Fitting a nanobody to a Chloroflexota ester cyclase

How does a binder cover oily side chains without stranding the polar groups beside them? That is the problem posed by this site on an ester cyclase from Chloroflexota, where helices, strands and loops bring phenylalanines and leucines together with glutamines and glutamates. Burying carbon pays, but a polar group stripped of water needs a new partner.

The target sequence is: MNAHVARTMQALKAWSAQDLESYRTLYHPDAVLYGFAPQPIDVESAMQFYRAFFAAFPDVHFETLDTVAEGDRIAMRYRVTGTHAGEFQGIPATGRAIDVQGITILHFRNGKVAERWQQLDLMSLLQQLGVVPG

The starting nanobody is: QVQLQESGGGLVEAGGSLRLSCLGSGLISSFYTVGWFRQAPGKEREFVASINISSGSTNYADSVKGRFTISRDNAKNTVYLQMSSLKPEDTAVYYCAGERILLPDVWGQGTQVTVSS

Predicted complex (target, then binder):
């Protein structure tokens, strides 16, 4: 197994346990994350987003569907499921289930992620939550 | 659903000061970034200033640097734009907008600022 894949899977176990202090050690402190907002965000903002996400979806389940790795680069396809049981970024709890997939690409430098590009199926998420006409 | 409402606009003399407020109906800590934008008649809406709600980091358009200050008060659920050394070219409708990670932006209805010479 590629060493970066093994490290990523360990970090995802921490994420799945909602242990963001362990999860964040995957990243350089100055890592740049794309695909969360129109502009790139930093690690602190991503962790704050995940705290809000866990509060809103306390039963969240993360599943890795595919992994491709070459050198210092990993691409992963993933699935996220959960129940919208709390307020999420101004959206009151709906009780609705979510089941969405995405892809993330990680570029490692010196054993930690320096850059990440993620693309979640946002339209499905919004439709499942009932916040866009569907 | 969270909403944003601007206030504090009005008529002010050139060289004067004005403070705009952006009040959230829900927690502004739900936003990644809150920013101010403005639109003068016949012009496109343009960026003025923004603040990252978590870190407090700010960003300003070159045209307002040194004159405008954006700040937040999480306890009052409000973002402010302090405008100083106002010029007639600052005349516009000012909008606040909240950016959410992976969700659509939330926009206020706007407040008119008019700077007389």
């Amino acid at each position: 197994m590629n060493a970066h894949v093994a490290r990523t899977m360990q970090a995802l176990k921490a994420w799945s346990a909602q242990d963001l202090e362990s999860y964040r050690t995957l990243y350089h402190p100055d890592a740049v994350l794309y695909g969360f907002a129109p502009q790139p965000i930093d690690v602190e903002s991503a962790m704050q987003f995940y705290r809000a996400f866990f509060a809103a979806f306390p039963d969240v389940h993360f599943e890795t569907l595919d992994t491709v790795a070459e050198g210092d680069r990993i691409a992963m396809r993933y699935r996220v499921t959960g129940t919208h049981a709390g307020e999420f970024q101004g959206i009151p709890a709906t009780g609705r289930a979510i089941d969405v997939q995405g892809i993330t690409i990680l570029h490692f430098r010196n054993g930690k992620v320096a850059e990440r590009w993620q693309q979640l199926d946002l339209m499905s998420l919004l439709q499942q939550l009932g916040v866009v006409p569907g | 659903q969270v909403q944003l409402q601007e206030s504090g606009g009005g008529l002010v003399e050139a060289g004067g000061s004005l403070r705009l407020s952006c009040l959230g109906s829900g927690l502004i800590s739900s936003f990644y970034t809150v920013g101010w934008f403005r639109q003068a008649p016949g012009k496109e809406r343009e960026f003025v200033a923004s603040i990252n709600i978590s870190s407090g980091s700010t960003n300003y358009a070159d045209s307002v640097k040194g004159r405008f200050t954006i700040s937040r008060d999480n306890a009052k659920n409000t973002v402010y734009l302090q405008m100083s050394s106002l010029k007639p070219e600052d005349t516009a409708v000012y909008y606040c907008a909240g950016e959410r990670i992976l969700l659509p932006d939330v926009w206020g209805q706007g407040t008119q600022v008019t700077v007389s010479s």

All structures and outcomes here are computational predictions, not experimental measurements. Numbering runs sequentially along each chain, without an antibody scheme. Mutations are always in the nanobody, and each variant is compared with the current lead, initially the starting design, whose placement on the target is uncertain.

What happens with Y32V+L103Y, which shrinks a CDR1 side chain and enlarges one in CDR3? The pair is disfavored by the calculation and dropped. Neither design docks convincingly, so contacts offer no explanation, and neither mutation can be blamed alone.

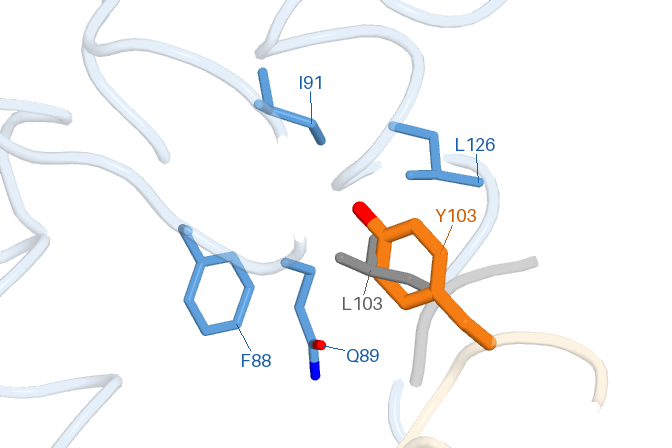
L103Y near target Phe88, Gln89, Ile91 and Leu126, with the old side chain gray, the new one orange and target residues blue. Here and below, any dashes link polar atoms that lie close in one sampled model; the discussion ignores those that don't recur across predictions.

What about I101Y in CDR3? It is predicted to be tolerated, with no real gain. The tyrosine lies against target Phe36, Ile41, Ser45, Phe49 and Gln89. It hydrogen-bonds to Gln48 and the Ser45 backbone, while its own backbone bonds to Gln89. A well-defined arrangement need not be a better one, and Ile101 stays.

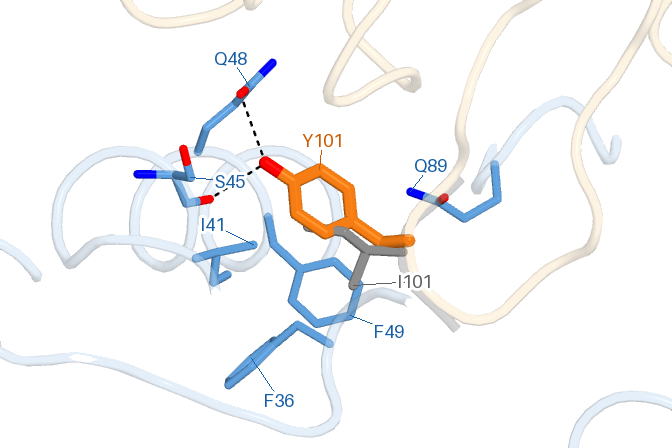
I101Y with target Phe36, Ile41, Ser45, Gln48, Phe49 and Gln89.

And I101V, one carbon shorter than isoleucine? Predicted affinity is lower, so it is set aside. Valine may offer too little nonpolar surface, but with both placements uncertain, that is a guess.

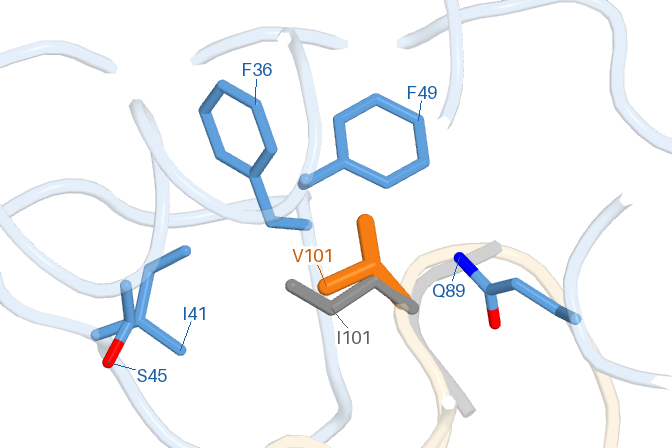
I101V with target Phe36, Ile41, Ser45, Phe49 and Gln89.

How does P104D fare in the same loop? It is predicted to be damaging, and proline is kept. Aspartate adds charge and frees the backbone, but there is no reliable complex to show whether either matters.

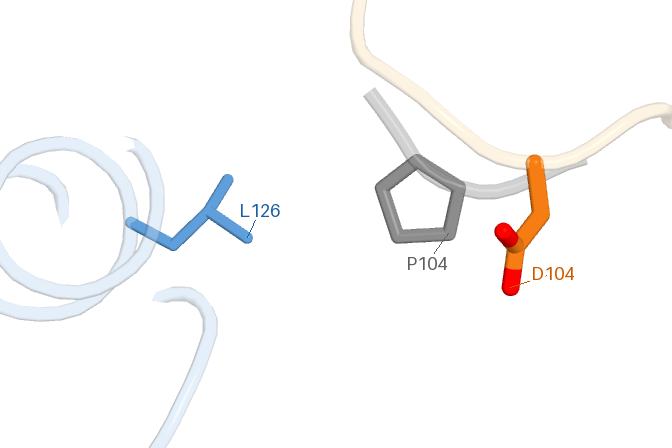
P104D beside target Leu126.

What does L102F do in CDR3? It is favored by the calculation and becomes the current lead. The nanobody now takes a defined position, with Phe102 among target Phe36, Phe49, Gln118, Leu120 and Leu122, and a hydrogen bond joining its backbone to that of Phe36. A broad, flat ring probably fills this largely hydrophobic pocket better than leucine.

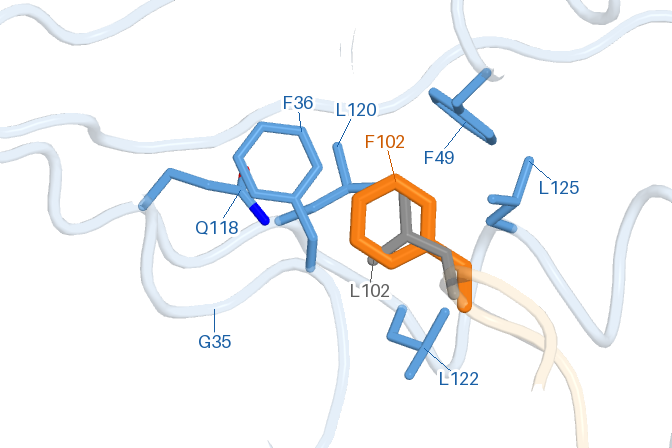
L102F with target Gly35, Phe36, Phe49, Gln118, Leu120, Leu122 and Leu125.

Next, what of R100S+F102H in CDR3? The pair is predicted to be severely damaging and is discarded. In the lead, Arg100 rests on target Gln89 and hydrogen-bonds to its backbone, while Phe102 occupies the pocket. The variant has no dependable placement. Serine lacks arginine's reach and histidine brings polar nitrogens into oily surroundings, so either or both could be responsible.

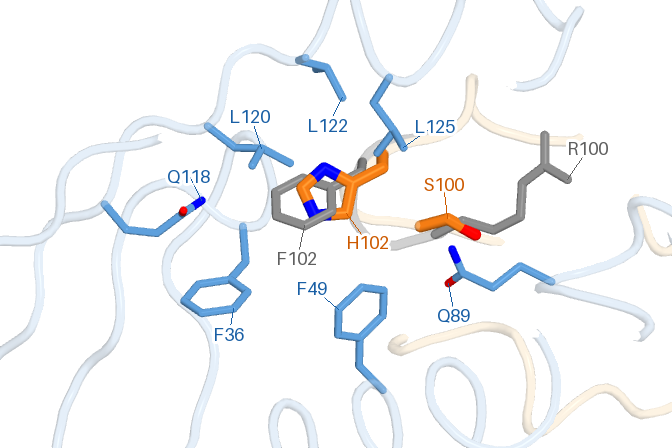
R100S+F102H laid onto the earlier design's pose, with target Phe36, Phe49, Gln89, Gln118, Leu120, Leu122 and Leu125.

Does T33S in CDR1 matter? Predicted affinity is essentially unchanged, and Thr33 remains. Neither residue holds a consistent contact with the target, which fits a methyl group going unmissed.

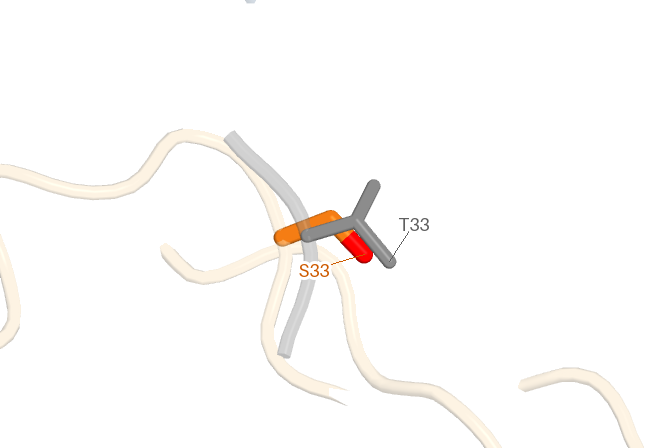
T33S, with no target residue close enough to draw.

What follows from I53L, a swap of isomers in CDR2? It is predicted to be advantageous and joins the lead. Ile53 has no lasting contact, and Leu53 only grazes target Gln48. Over in CDR3, however, Pro104 now meets target Val131. The benefit may come from a shift in how the nanobody sits, since the local contact explains little.

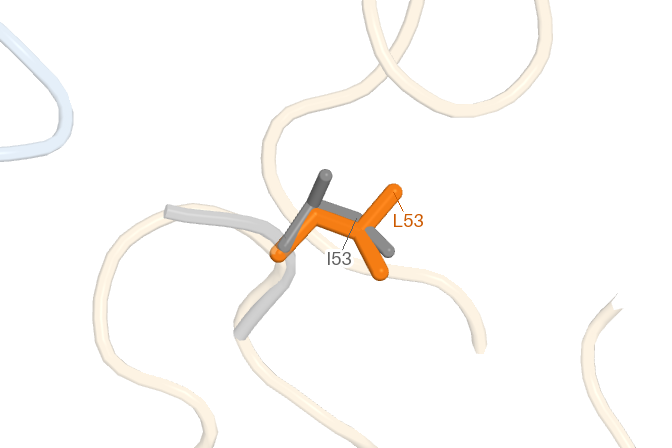
I53L, with no target residue near enough to be shown.

What if CDR1 takes opposite charges, with L27K+S30E? Predicted affinity rises, and both are carried forward. Leu27 made no stable contact, whereas Lys27 hydrogen-bonds through its backbone to target Glu87. Ser30 touched Gln89; the longer Glu30 also reaches Ala52 and bonds to the Gln89 backbone. Nanobody Phe31 settles against Gln89 too, although Ser54 loses target Glu44 and Phe102 loses target Leu125. A firmer hold on the Gln89 loop plausibly outweighs those losses, but the credit belongs to the pair.

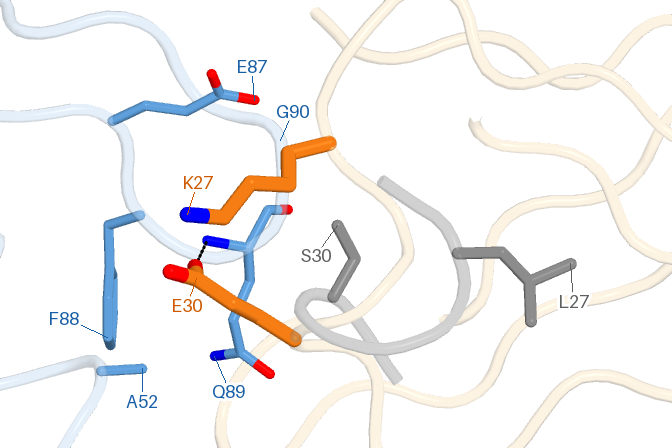
L27K+S30E with target Ala52, Glu87, Phe88, Gln89 and Gly90.

How is F31G+L103D, spanning CDR1 and CDR3, received? It is strongly disfavored by the calculation and rejected. Phe31 had leaned on target Gln89, and Leu103 on Phe88, Gln89 and Ile91; now the docking becomes uncertain. Removing a ring and putting a charge against hydrophobic residues could each be costly, and this variant cannot separate them.

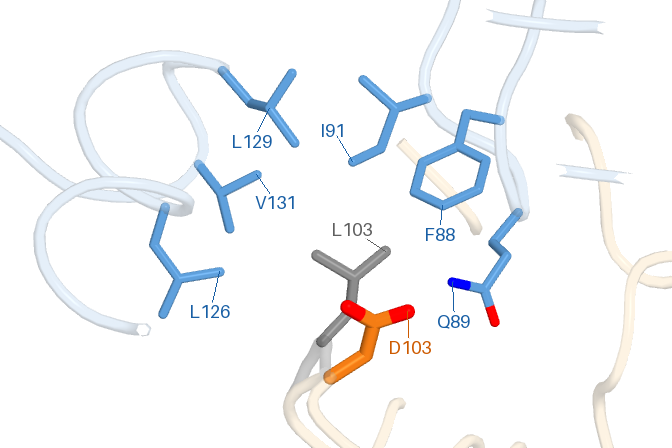
L103D laid onto the earlier design's pose, with target Phe88, Gln89, Ile91, Leu126, Leu129 and Val131.

What does F102V do alone? Predicted affinity falls sharply, so Phe102 stays. With the ring gone from the pocket around target Phe36, Phe49 and Leu120, the nanobody no longer settles convincingly. Leucine and valine are both hydrophobic and both trail phenylalanine, suggesting that size and shape matter as well as oiliness.

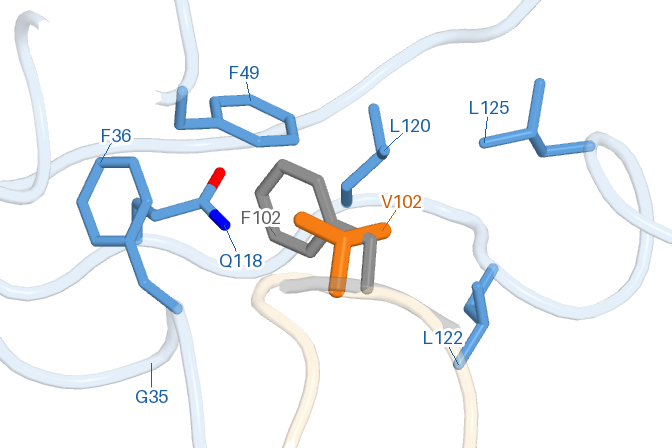
F102V with target Gly35, Phe36, Phe49, Gln118, Leu120, Leu122 and Leu125.

And N52T in CDR2? The calculation favors it, and the lead takes it on. Both asparagine and threonine merely brush target Ser45, but nearby Ser54 regains target Glu44 and forms a hydrogen bond to Ser45. Threonine may help indirectly, by positioning its loop against this polar stretch of helix.

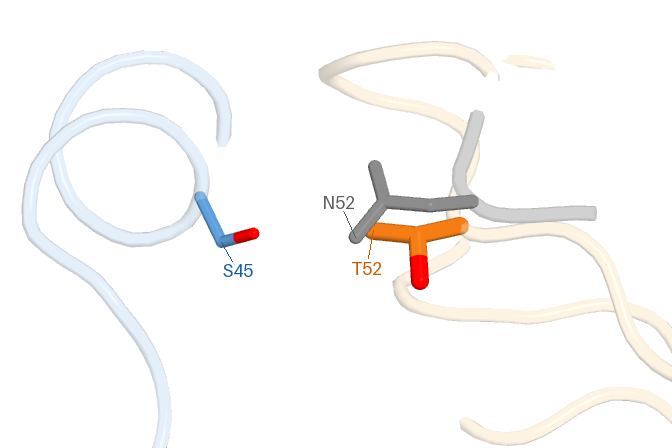
N52T beside target Ser45.

What about L103M, one nonpolar CDR3 residue for another? It is predicted to be highly damaging and is not kept. Methionine retains target Gln89 and Ile91 but loses Phe88. Although Ile101 gains target Ile41, Val2 leaves target Gly90, Lys27 loses its bond to Glu87, and Glu30 parts from Ala52. Leucine's branched shape may seat the target loop in a way that supports these other contacts.

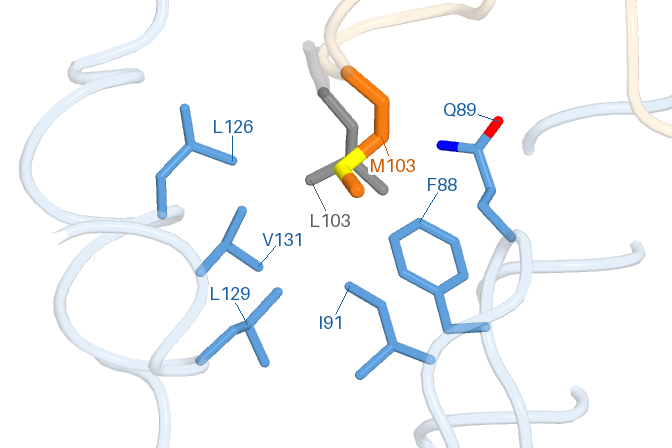
L103M with target Phe88, Gln89, Ile91, Leu126, Leu129 and Val131.

Where does E30I take CDR1? Predicted affinity is lower, and Glu30 is retained. Isoleucine still touches target Gln89, but it misses Ala52, and its side chain cannot hydrogen-bond to the Gln89 backbone. The backbone bonds from Lys27 to target Glu87 and from Ser29 to target Gln48 also vanish, as does Phe31's contact with Gln89. Glutamate appears to steady the whole loop.

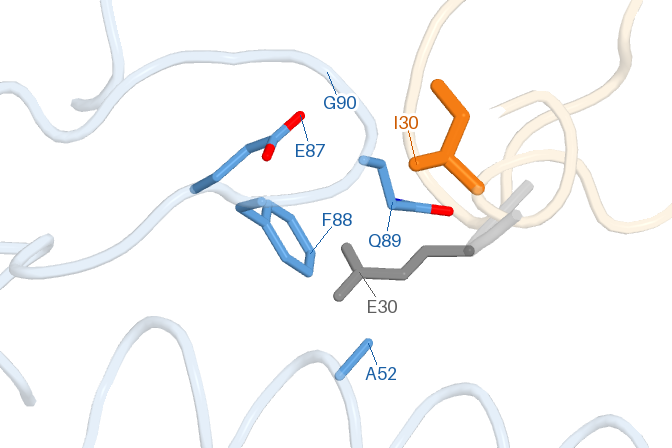
E30I with target Ala52, Glu87, Phe88, Gln89 and Gly90.

What comes of S29Y+Y32L in CDR1? The pair is predicted to be advantageous and is adopted. Tyr29 keeps serine's backbone hydrogen bond to target Gln48. Leu32 keeps tyrosine's contact with target Ile41 but gives up Ser45, and Lys27 now also lies against Glu87. These modest shifts do not clearly explain the gain or show which mutation supplies it.

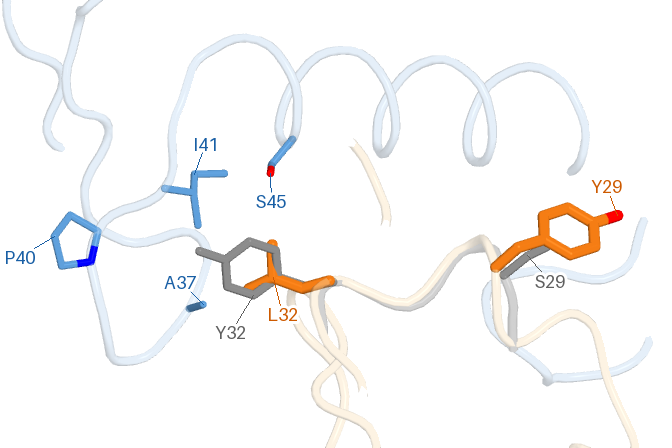
S29Y+Y32L with target Ala37, Pro40, Ile41 and Ser45.

The best design overall thus carries L27K+S29Y+S30E+Y32L+N52T+I53L+L102F. It has a confidently modelled interface and is strongly favored over the start by the calculation.

Its sequence is: QVQLQESGGGLVEAGGSLRLSCLGSGKIYEFLTVGWFRQAPGKEREFVASITLSSGSTNYADSVKGRFTISRDNAKNTVYLQMSSLKPEDTAVYYCAGERIFLPDVWGQGTQVTVSS

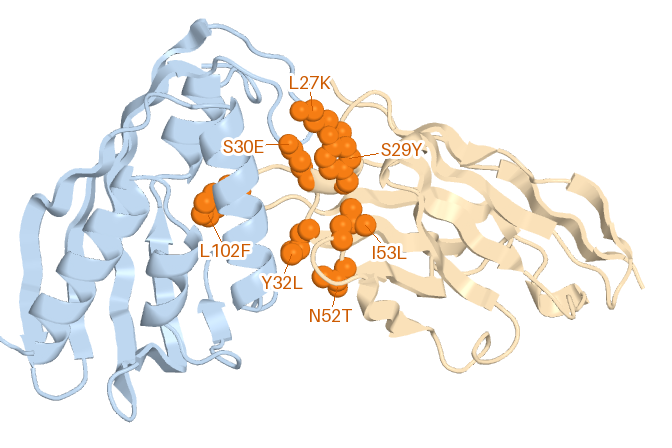
The final complex, with the target pale blue, the nanobody pale orange and side chains that differ from the start as orange spheres.

So what does this target want? The predictions favor a hydrophobic CDR3 of particular shape. Phe102 fills the pocket formed by target Phe36, Phe49, Gln118, Leu120, Leu122 and Leu125. Branched Leu103 covers target Phe88, Gln89 and Ile91, while Ile101 meets Phe36 and Phe49, and Pro104 meets Val131.

Around that core, they favor hydrogen-bonding partners. Arg100 and Glu30 reach the target Gln89 backbone, the backbones of Lys27 and Tyr29 engage target Glu87 and Gln48, and Ser54 bonds to target Ser45. Thr52 and Leu53 are preferred despite little direct contact.

They disfavor valine at nanobody position 101 or 102, methionine at 103, aspartate at 104 and isoleucine at 30. Polar or charged residues at 102 and 103 also look risky, though they appear only alongside other mutations.